# Substitutions in a nanobody against a Sel1 repeat family protein

The target, a Sel1 repeat family protein or one domain of it: MARLELSSHGIEESTDYGSTPDALFQLGLRYCVGRDVDIDLVEAHKWFNLAAMRGNDDAKQYRSEISREMSKIQISRAQRLAREWITKH

The starting nanobody, numbered sequentially along its chain: EVQLVESGGGVVQPGGSLRLSCAASGFTVSSADMAWYRQAAGIERELIASIILEKYILYVDSVKGRFTISRDNSENTMYLQMNSLRAEDTGLYYCARLNLFRPGKNYWGQGTLVTVSS

Predicted starting complex, target first:
Amino acid sequence: MARLELSSHGIEESTDYGSTPDALFQLGLRYCVGRDVDIDLVEAHKWFNLAAMRGNDDAKQYRSEISREMSKIQISRAQRLAREWITKH
Amino acid sequence: EVQLVESGGGVVQPGGSLRLSCAASGFTVSSADMAWYRQAAGIERELIASIILEKYILYVDSVKGRFTISRDNSENTMYLQMNSLRAEDTGLYYCARLNLFRPGKNYWGQGTLVTVSS
């Protein structure tokens, strides 16, 4: 399993901790509610996308719902950030 | 019409307990993302606890282990059990129905005042 490397202001790299579907979904929720971070729907979408790929079905729903509030450019950016995260991990 | 009515606030000594209630109408509490916020004088309203999809319960560090969020679906009511209260917990407590997709569009109650003083 590839090691996780966390970006921004969250989880330290060195374990599988940040790769569980629930942990990734909770990172997305953090950016939706603004818990200890500024609200950022691009970051939220990125983490929901990663959580969905790892099997969190609730993340699929939440990704779809926040996409309605996002521009095409914002969604493209979120998708690129998710791909970049995957290639590093 | 969505309505949220908080109750259960009051004056309590440090170390004491209170249970807040949030009675909801116009929607089903169990199908919504719900939270408690508090506002101390001169400070912005801050999140203290949330329950999302009936299984993701989040607490801020300052209340973790002392406060418990819960729901009673038969009463369409959310609760906040507050134990080991401290002076810093003094403030106006709001329940909210979260709109995670449109931040700033939450539904709010009117608040219930909690005063922790000796």
């Amino acid at each position: 399993m590839a090691r996780l490397e966390l970006s921004s202001h969250g989880i330290e790299e060195s374990t599988d901790y940040g790769s569980t579907p629930d942990a990734l979904f909770q990172l997305g929720l953090r950016y939706c509610v603004g818990r200890d971070v500024d609200i950022d729907l691009v970051e939220a979408h990125k983490w929901f996308n990663l959580a969905a790929m790892r099997g969190n079905d609730d993340a699929k729903q939440y990704r779809s719902e926040i996409s309605r509030e996002m521009s095409k450019i914002q969604i493209s950016r979120a998708q690129r950030l998710a791909r970049e995260w995957i290639t590093k991990h | 019409e969505v309505q949220l009515v908080e109750s259960g606030g009051g004056v309590v000594q440090p170390g004491g307990s209170l249970r807040l209630s949030c009675a909801a109408s116009g929607f089903t509490v169990s199908s919504a993302d719900m939270a408690w916020y508090r506002q101390a004088a001169g400070i912005e309203r801050e999140l203290i606890a949330s329950i999302i999809l009936e299984k993701y319960i989040l607490y801020v560090d300052s209340v973790k282990g002392r406060f418990t969020i819960s729901r009673d679906n038969s009463e369409n009511t959310m609760y906040l059990q507050m134990n080991s209260l401290r002076a810093e917990d003094t403030g106006l407590y709001y329940c909210a129905r979260l709109n995670l997709f449109r931040p700033g569009k939450n539904y709010w109650g009117q608040g219930t005042l909690v005063t922790v003083s000796s």

All structures and changes in binding were computed, and none was checked by experiment.

1. D33N, applied to the binder's CDR1, yielded a tighter predicted binder. Asp33 and Asn33 both hydrogen-bonded to target Tyr62, so the neutral amide may have kept the bond while avoiding the cost of burying a charge. Binder Phe101 also gained contact with target Cys32, while binder Leu100 left target Val33. D33N entered the parent sequence.

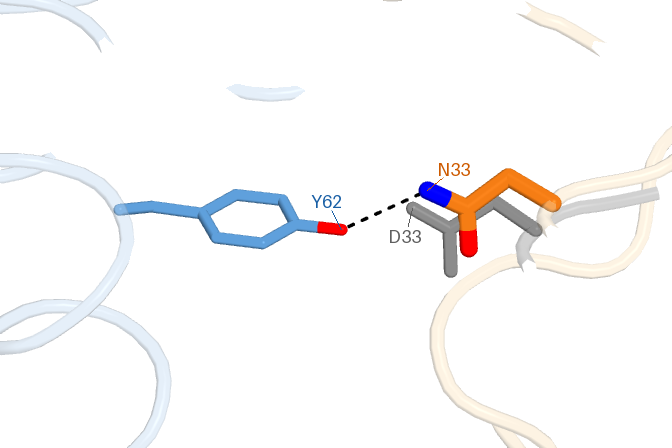
D33N beside target Tyr62, with the old side chain in gray, the new one in orange and the target in blue. Only one of the repeated predictions is pictured each time, with dashes for its possible hydrogen bonds; the description keeps to bonds found in a majority of the models.

2. When the binder took on G104D in CDR3, its predicted engagement was enhanced. Neither residue made steady contact with the target, but binder Arg102 gained a salt bridge to target Glu69, a pairing also seen in the starting design. Replacing the flexible glycine may have steadied the loop. G104D was carried forward.

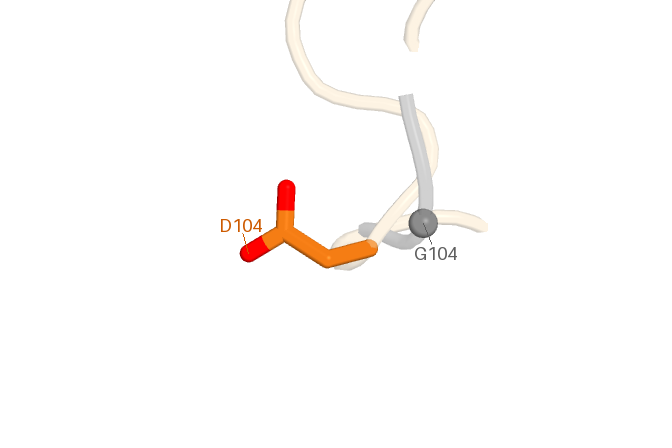
G104D, with no target residue close enough to draw.

3. Once I52F was made in CDR2, the modelled binder held the target far more loosely. Ile52 had rested against target Leu29, and the ring also reached Val33 and Tyr62. Contacts changed elsewhere, with binder Leu53, Val60 and Phe101 losing target Phe25, Asp36 and Phe48, respectively. Although new contacts formed, the extra bulk probably disturbed the fit. The parent sequence stood.

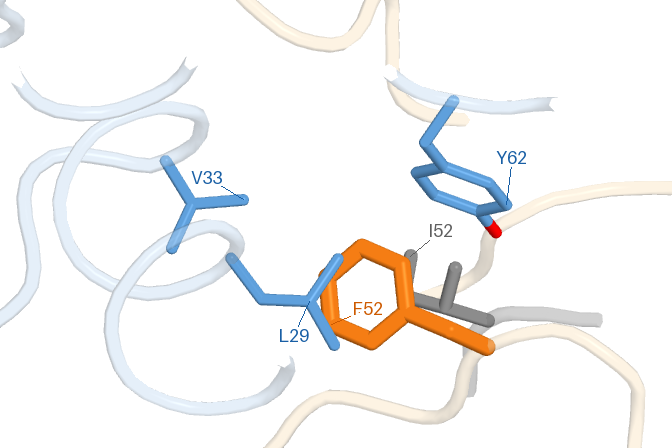
I52F with target Leu29, Val33 and Tyr62.

4. The L53V mutant, in CDR2, was expected to bind more weakly than the parent sequence. Both side chains lay against target Phe25, Asp58 and Tyr62, so the contacts did not explain the loss. The shorter, β-branched valine may have filled the space less well. Leu53 stayed.

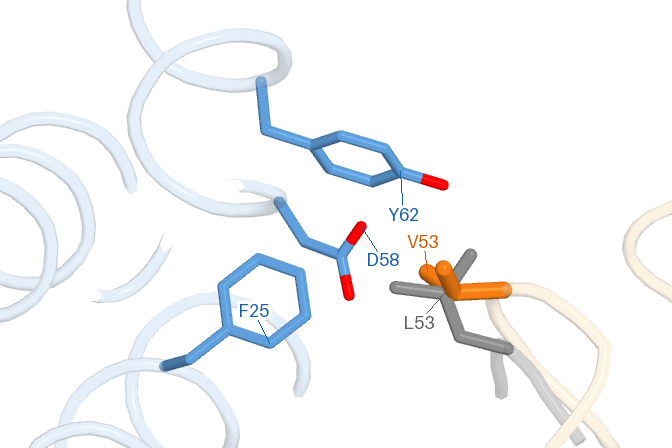
L53V with target Phe25, Asp58 and Tyr62.

5. Y56R, applied to CDR2, yielded a far looser predicted binder and was dropped. Tyr56 had hydrogen-bonded to target Asp22 and lain against Phe25, Gln26 and Leu29, whereas the mutant could not be placed reliably. Arginine can pair with aspartate, but apparently that could not replace the rigid phenol ring.

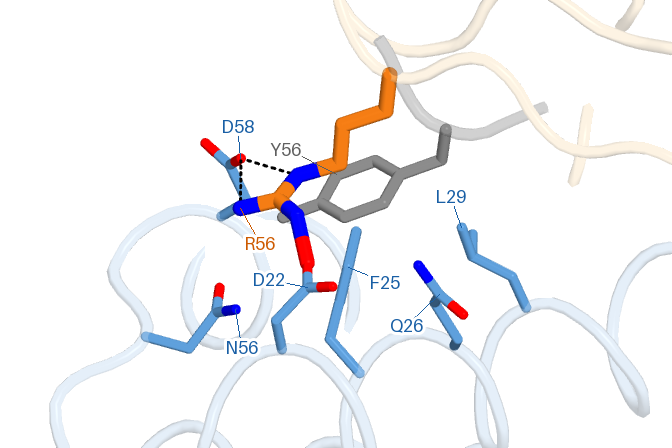
Y56R with target residues including Asp22, Phe25, Gln26 and Leu29.

6. When the binder took on Y56T, its predicted engagement was severely impaired. No dependable binding arrangement emerged. Threonine retained a hydroxyl but was probably too short to reach target Asp22 or cover Phe25 and Leu29. The substitution was discarded.

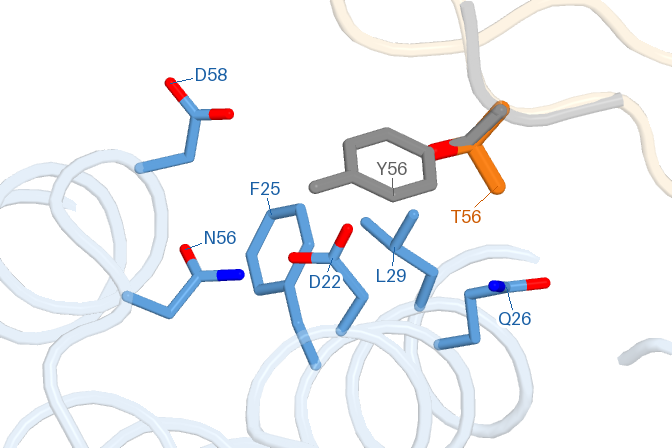
Y56T laid onto the parent's pose, near target Asp22, Phe25, Gln26 and Leu29.

7. Once Y56I was introduced, the binder was predicted to bind far more loosely. Its position on the target was again uncertain. Isoleucine offered neither a flat ring nor a donor for target Asp22, suggesting that hydrophobicity alone was insufficient. Tyr56 was retained.

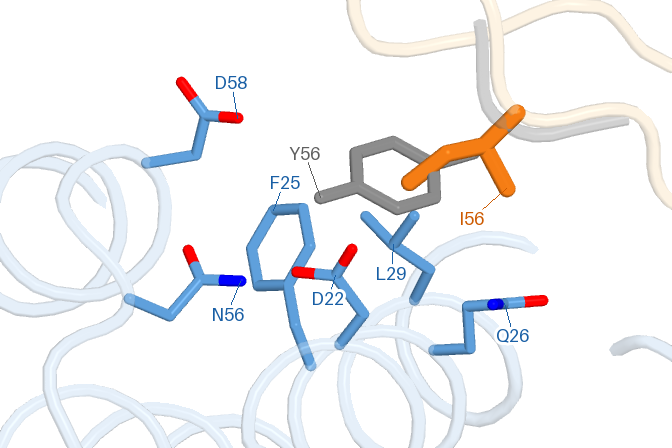
Y56I laid onto the parent's pose, near target Asp22, Phe25, Gln26 and Leu29.

8. The L100P mutant, in CDR3, was expected to bind more weakly than the parent sequence. Proline kept leucine's contact with target Tyr62, but the binder shifted: its Phe101 lost target Phe48 and Glu69, while its Leu58 met target Gln26. Proline's constrained backbone or shorter reach may have unsettled the loop. Leu100 stayed.

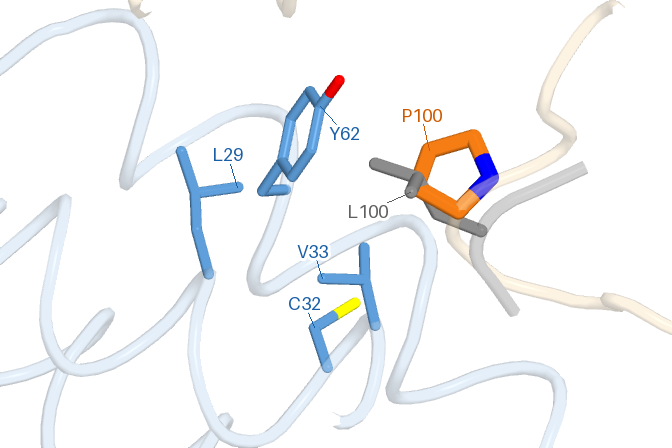
L100P with target Leu29, Cys32, Val33 and Tyr62.

9. F101Y, applied to CDR3, yielded a much looser predicted binder. Phe101 had nestled among target Cys32, Phe48, Tyr62, Glu65, Ile66 and Glu69. In a shifted pose, Tyr101 touched target Leu41 and formed a hydrogen bond between its backbone and that of Cys32, but lost Phe48, Tyr62 and Glu65. This largely nonpolar pocket probably could not accommodate the hydroxyl, and the mutant was set aside.

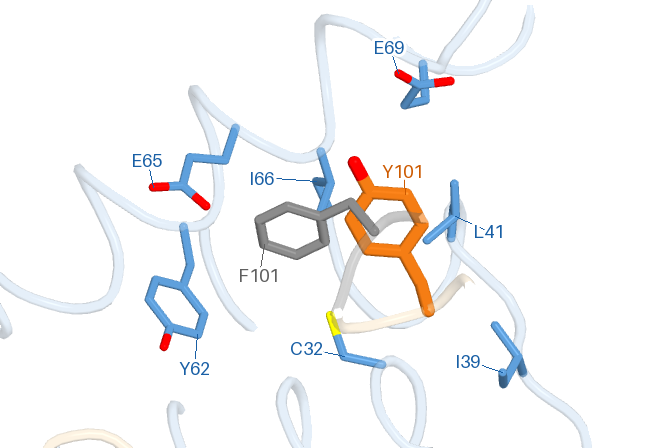
F101Y with target residues including Cys32, Leu41, Tyr62, Ile66 and Glu69.

10. When the binder took on Y59Q in CDR2, its predicted engagement was enhanced. Tyr59 had only grazed target Arg35, and Gln59 merely brushed Arg35 and Asp36. The benefit probably came through neighbouring residues, since binder Leu58 gained contact with target Arg30 and binder Asp61 formed a salt bridge with target Arg35. Y59Q joined the parent sequence.

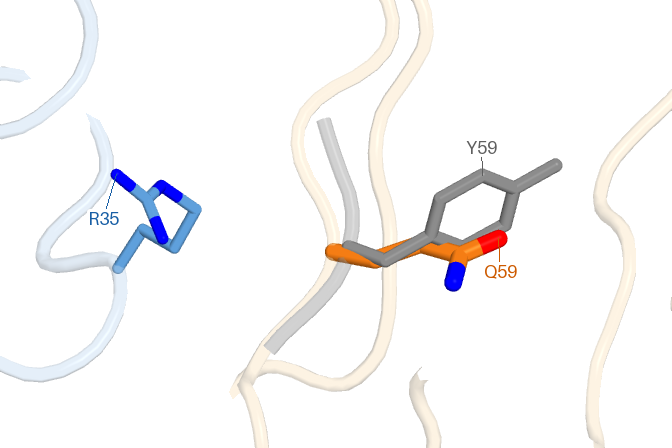
Y59Q with target Arg35.

11. Once Y56F was introduced, the modelled binder held the target far more loosely. Its placement became unreliable, although phenylalanine retained the ring that had covered target Phe25, Gln26 and Leu29. Only the hydroxyl had been removed, which pointed to its hydrogen bond with target Asp22 as an anchor. Tyr56 was kept.

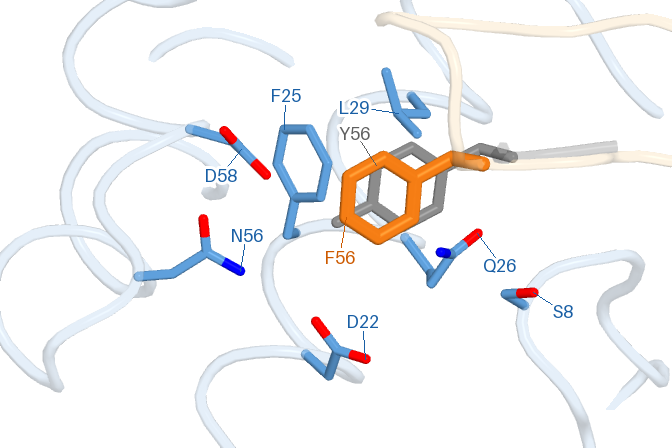
Y56F with target residues including Asp22, Phe25, Gln26 and Leu29.

12. The L58R mutant, in CDR2, was expected to bind far more weakly than the parent sequence. Leu58 had sat against target Leu29, Arg30 and Arg35, and the mutant gave no trustworthy model of the complex. Arginine probably sacrificed nonpolar packing while bringing a positive charge close to two others. It was not kept.

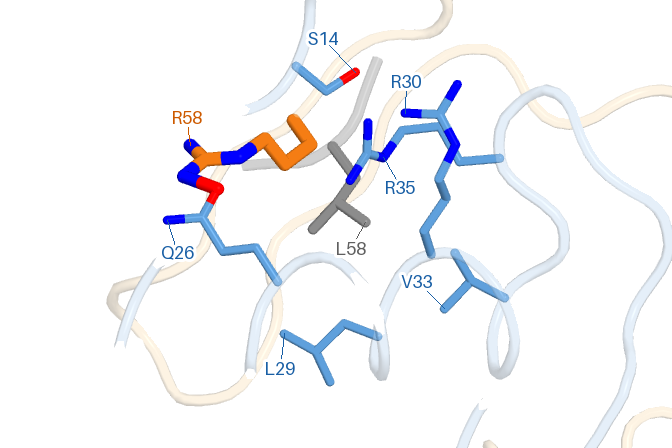
L58R with target residues including Leu29, Arg30 and Arg35.

13. S31G, applied to CDR1, yielded a binder predicted to be about equivalent to the parent sequence. Neither serine nor glycine touched the target consistently, so this side chain appeared to contribute little. Ser31 remained.

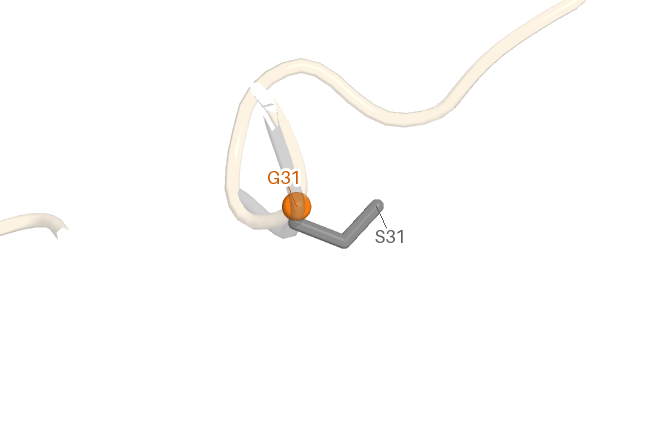
S31G, with no target residue close enough to draw.

14. When the binder took on L100G, its predicted engagement was greatly impaired. Leu100 had pressed against target Cys32 and Tyr62, whereas glycine made no lasting contact. Binder Lys55, Leu58 and Phe101 also lost target Asp58, Arg30 and Phe48, respectively. An empty space and a more flexible loop may have loosened the wider interface. The substitution was discarded.

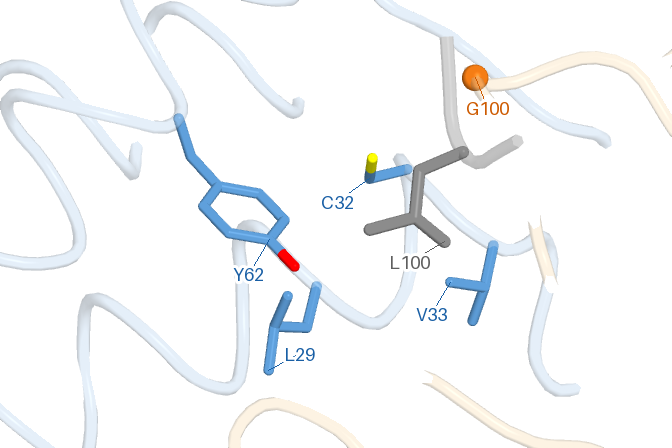
L100G with target Leu29, Cys32, Val33 and Tyr62.

15. Once S30E was made in CDR1, the binder was predicted to bind much as before. Neither residue had a steady partner on the target. The salt bridge from binder Lys55 to target Asp58 disappeared without evident cost, suggesting that it mattered little. The parent sequence kept Ser30.

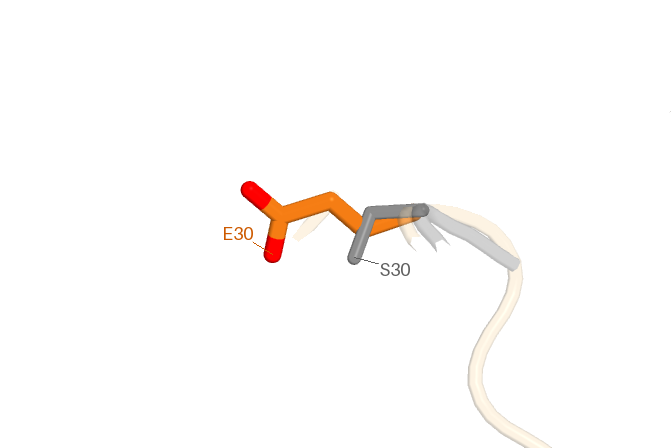
S30E, with the old binder laid onto the new pose and no target residue close enough to draw.

16. The F101N mutant was expected to bind far more weakly than the parent sequence. Asn101 still touched target Glu65, Ile66 and Glu69 and hydrogen-bonded to the Glu65 backbone, but it lost Cys32, Phe48 and Tyr62. The polar bond apparently could not repay the loss of aromatic packing. Phe101 stayed.

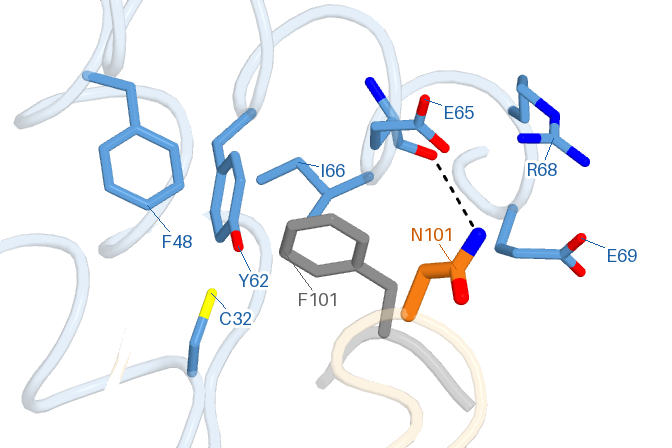
F101N with target residues including Cys32, Phe48, Tyr62, Glu65 and Ile66.

17. L53K, applied to CDR2, yielded predicted binding roughly equal to that of the parent sequence. Lysine lost leucine's contact with target Phe25 but kept Asp58 and Tyr62, added a hydrogen bond to Gln61, and took over the Asp58 salt bridge from binder Lys55. Its long chain may have supplied the reach that valine lacked, with polar gains offsetting the losses. It was not carried forward.

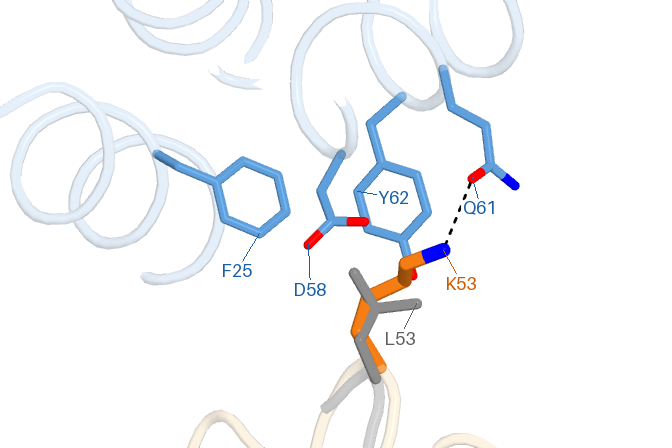
L53K with target Phe25, Asp58, Gln61 and Tyr62.

The best design combined D33N, Y59Q and G104D. Its interface was modelled with confidence, and it was predicted to bind far more tightly than the starting nanobody.

Final sequence: EVQLVESGGGVVQPGGSLRLSCAASGFTVSSANMAWYRQAAGIERELIASIILEKYILQVDSVKGRFTISRDNSENTMYLQMNSLRAEDTGLYYCARLNLFRPDKNYWGQGTLVTVSS

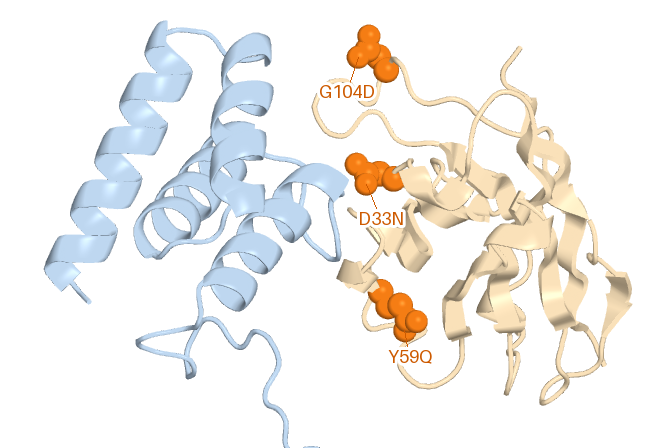
The final complex, with the target in pale blue, the binder in pale orange and the side chains that differ from the start as orange spheres.

For this target, the predictions favored two distinct aromatic anchors on the binder. Tyr56 appeared to need both its ring, against target Phe25, Gln26 and Leu29, and its hydroxyl, bonded to Asp22. Phe101 fared best as a plain ring in the pocket lined by target Cys32, Phe48, Tyr62 and Ile66. Around these, the models preferred aliphatic side chains at binder Ile52, Leu58 and Leu100, and either leucine or lysine at position 53.

The predicted gains came from a neutral hydrogen-bonding amide at binder position 33 and from peripheral Gln59 and Asp104, which coincided with nearby salt bridges to target Arg35 and Glu69. Changes at binder positions 30 and 31 made little difference. The predictions disfavored every replacement tried for the anchors, along with a bulky ring at binder position 52, a short branched side chain at 53, arginine at 58, and glycine or proline at 100.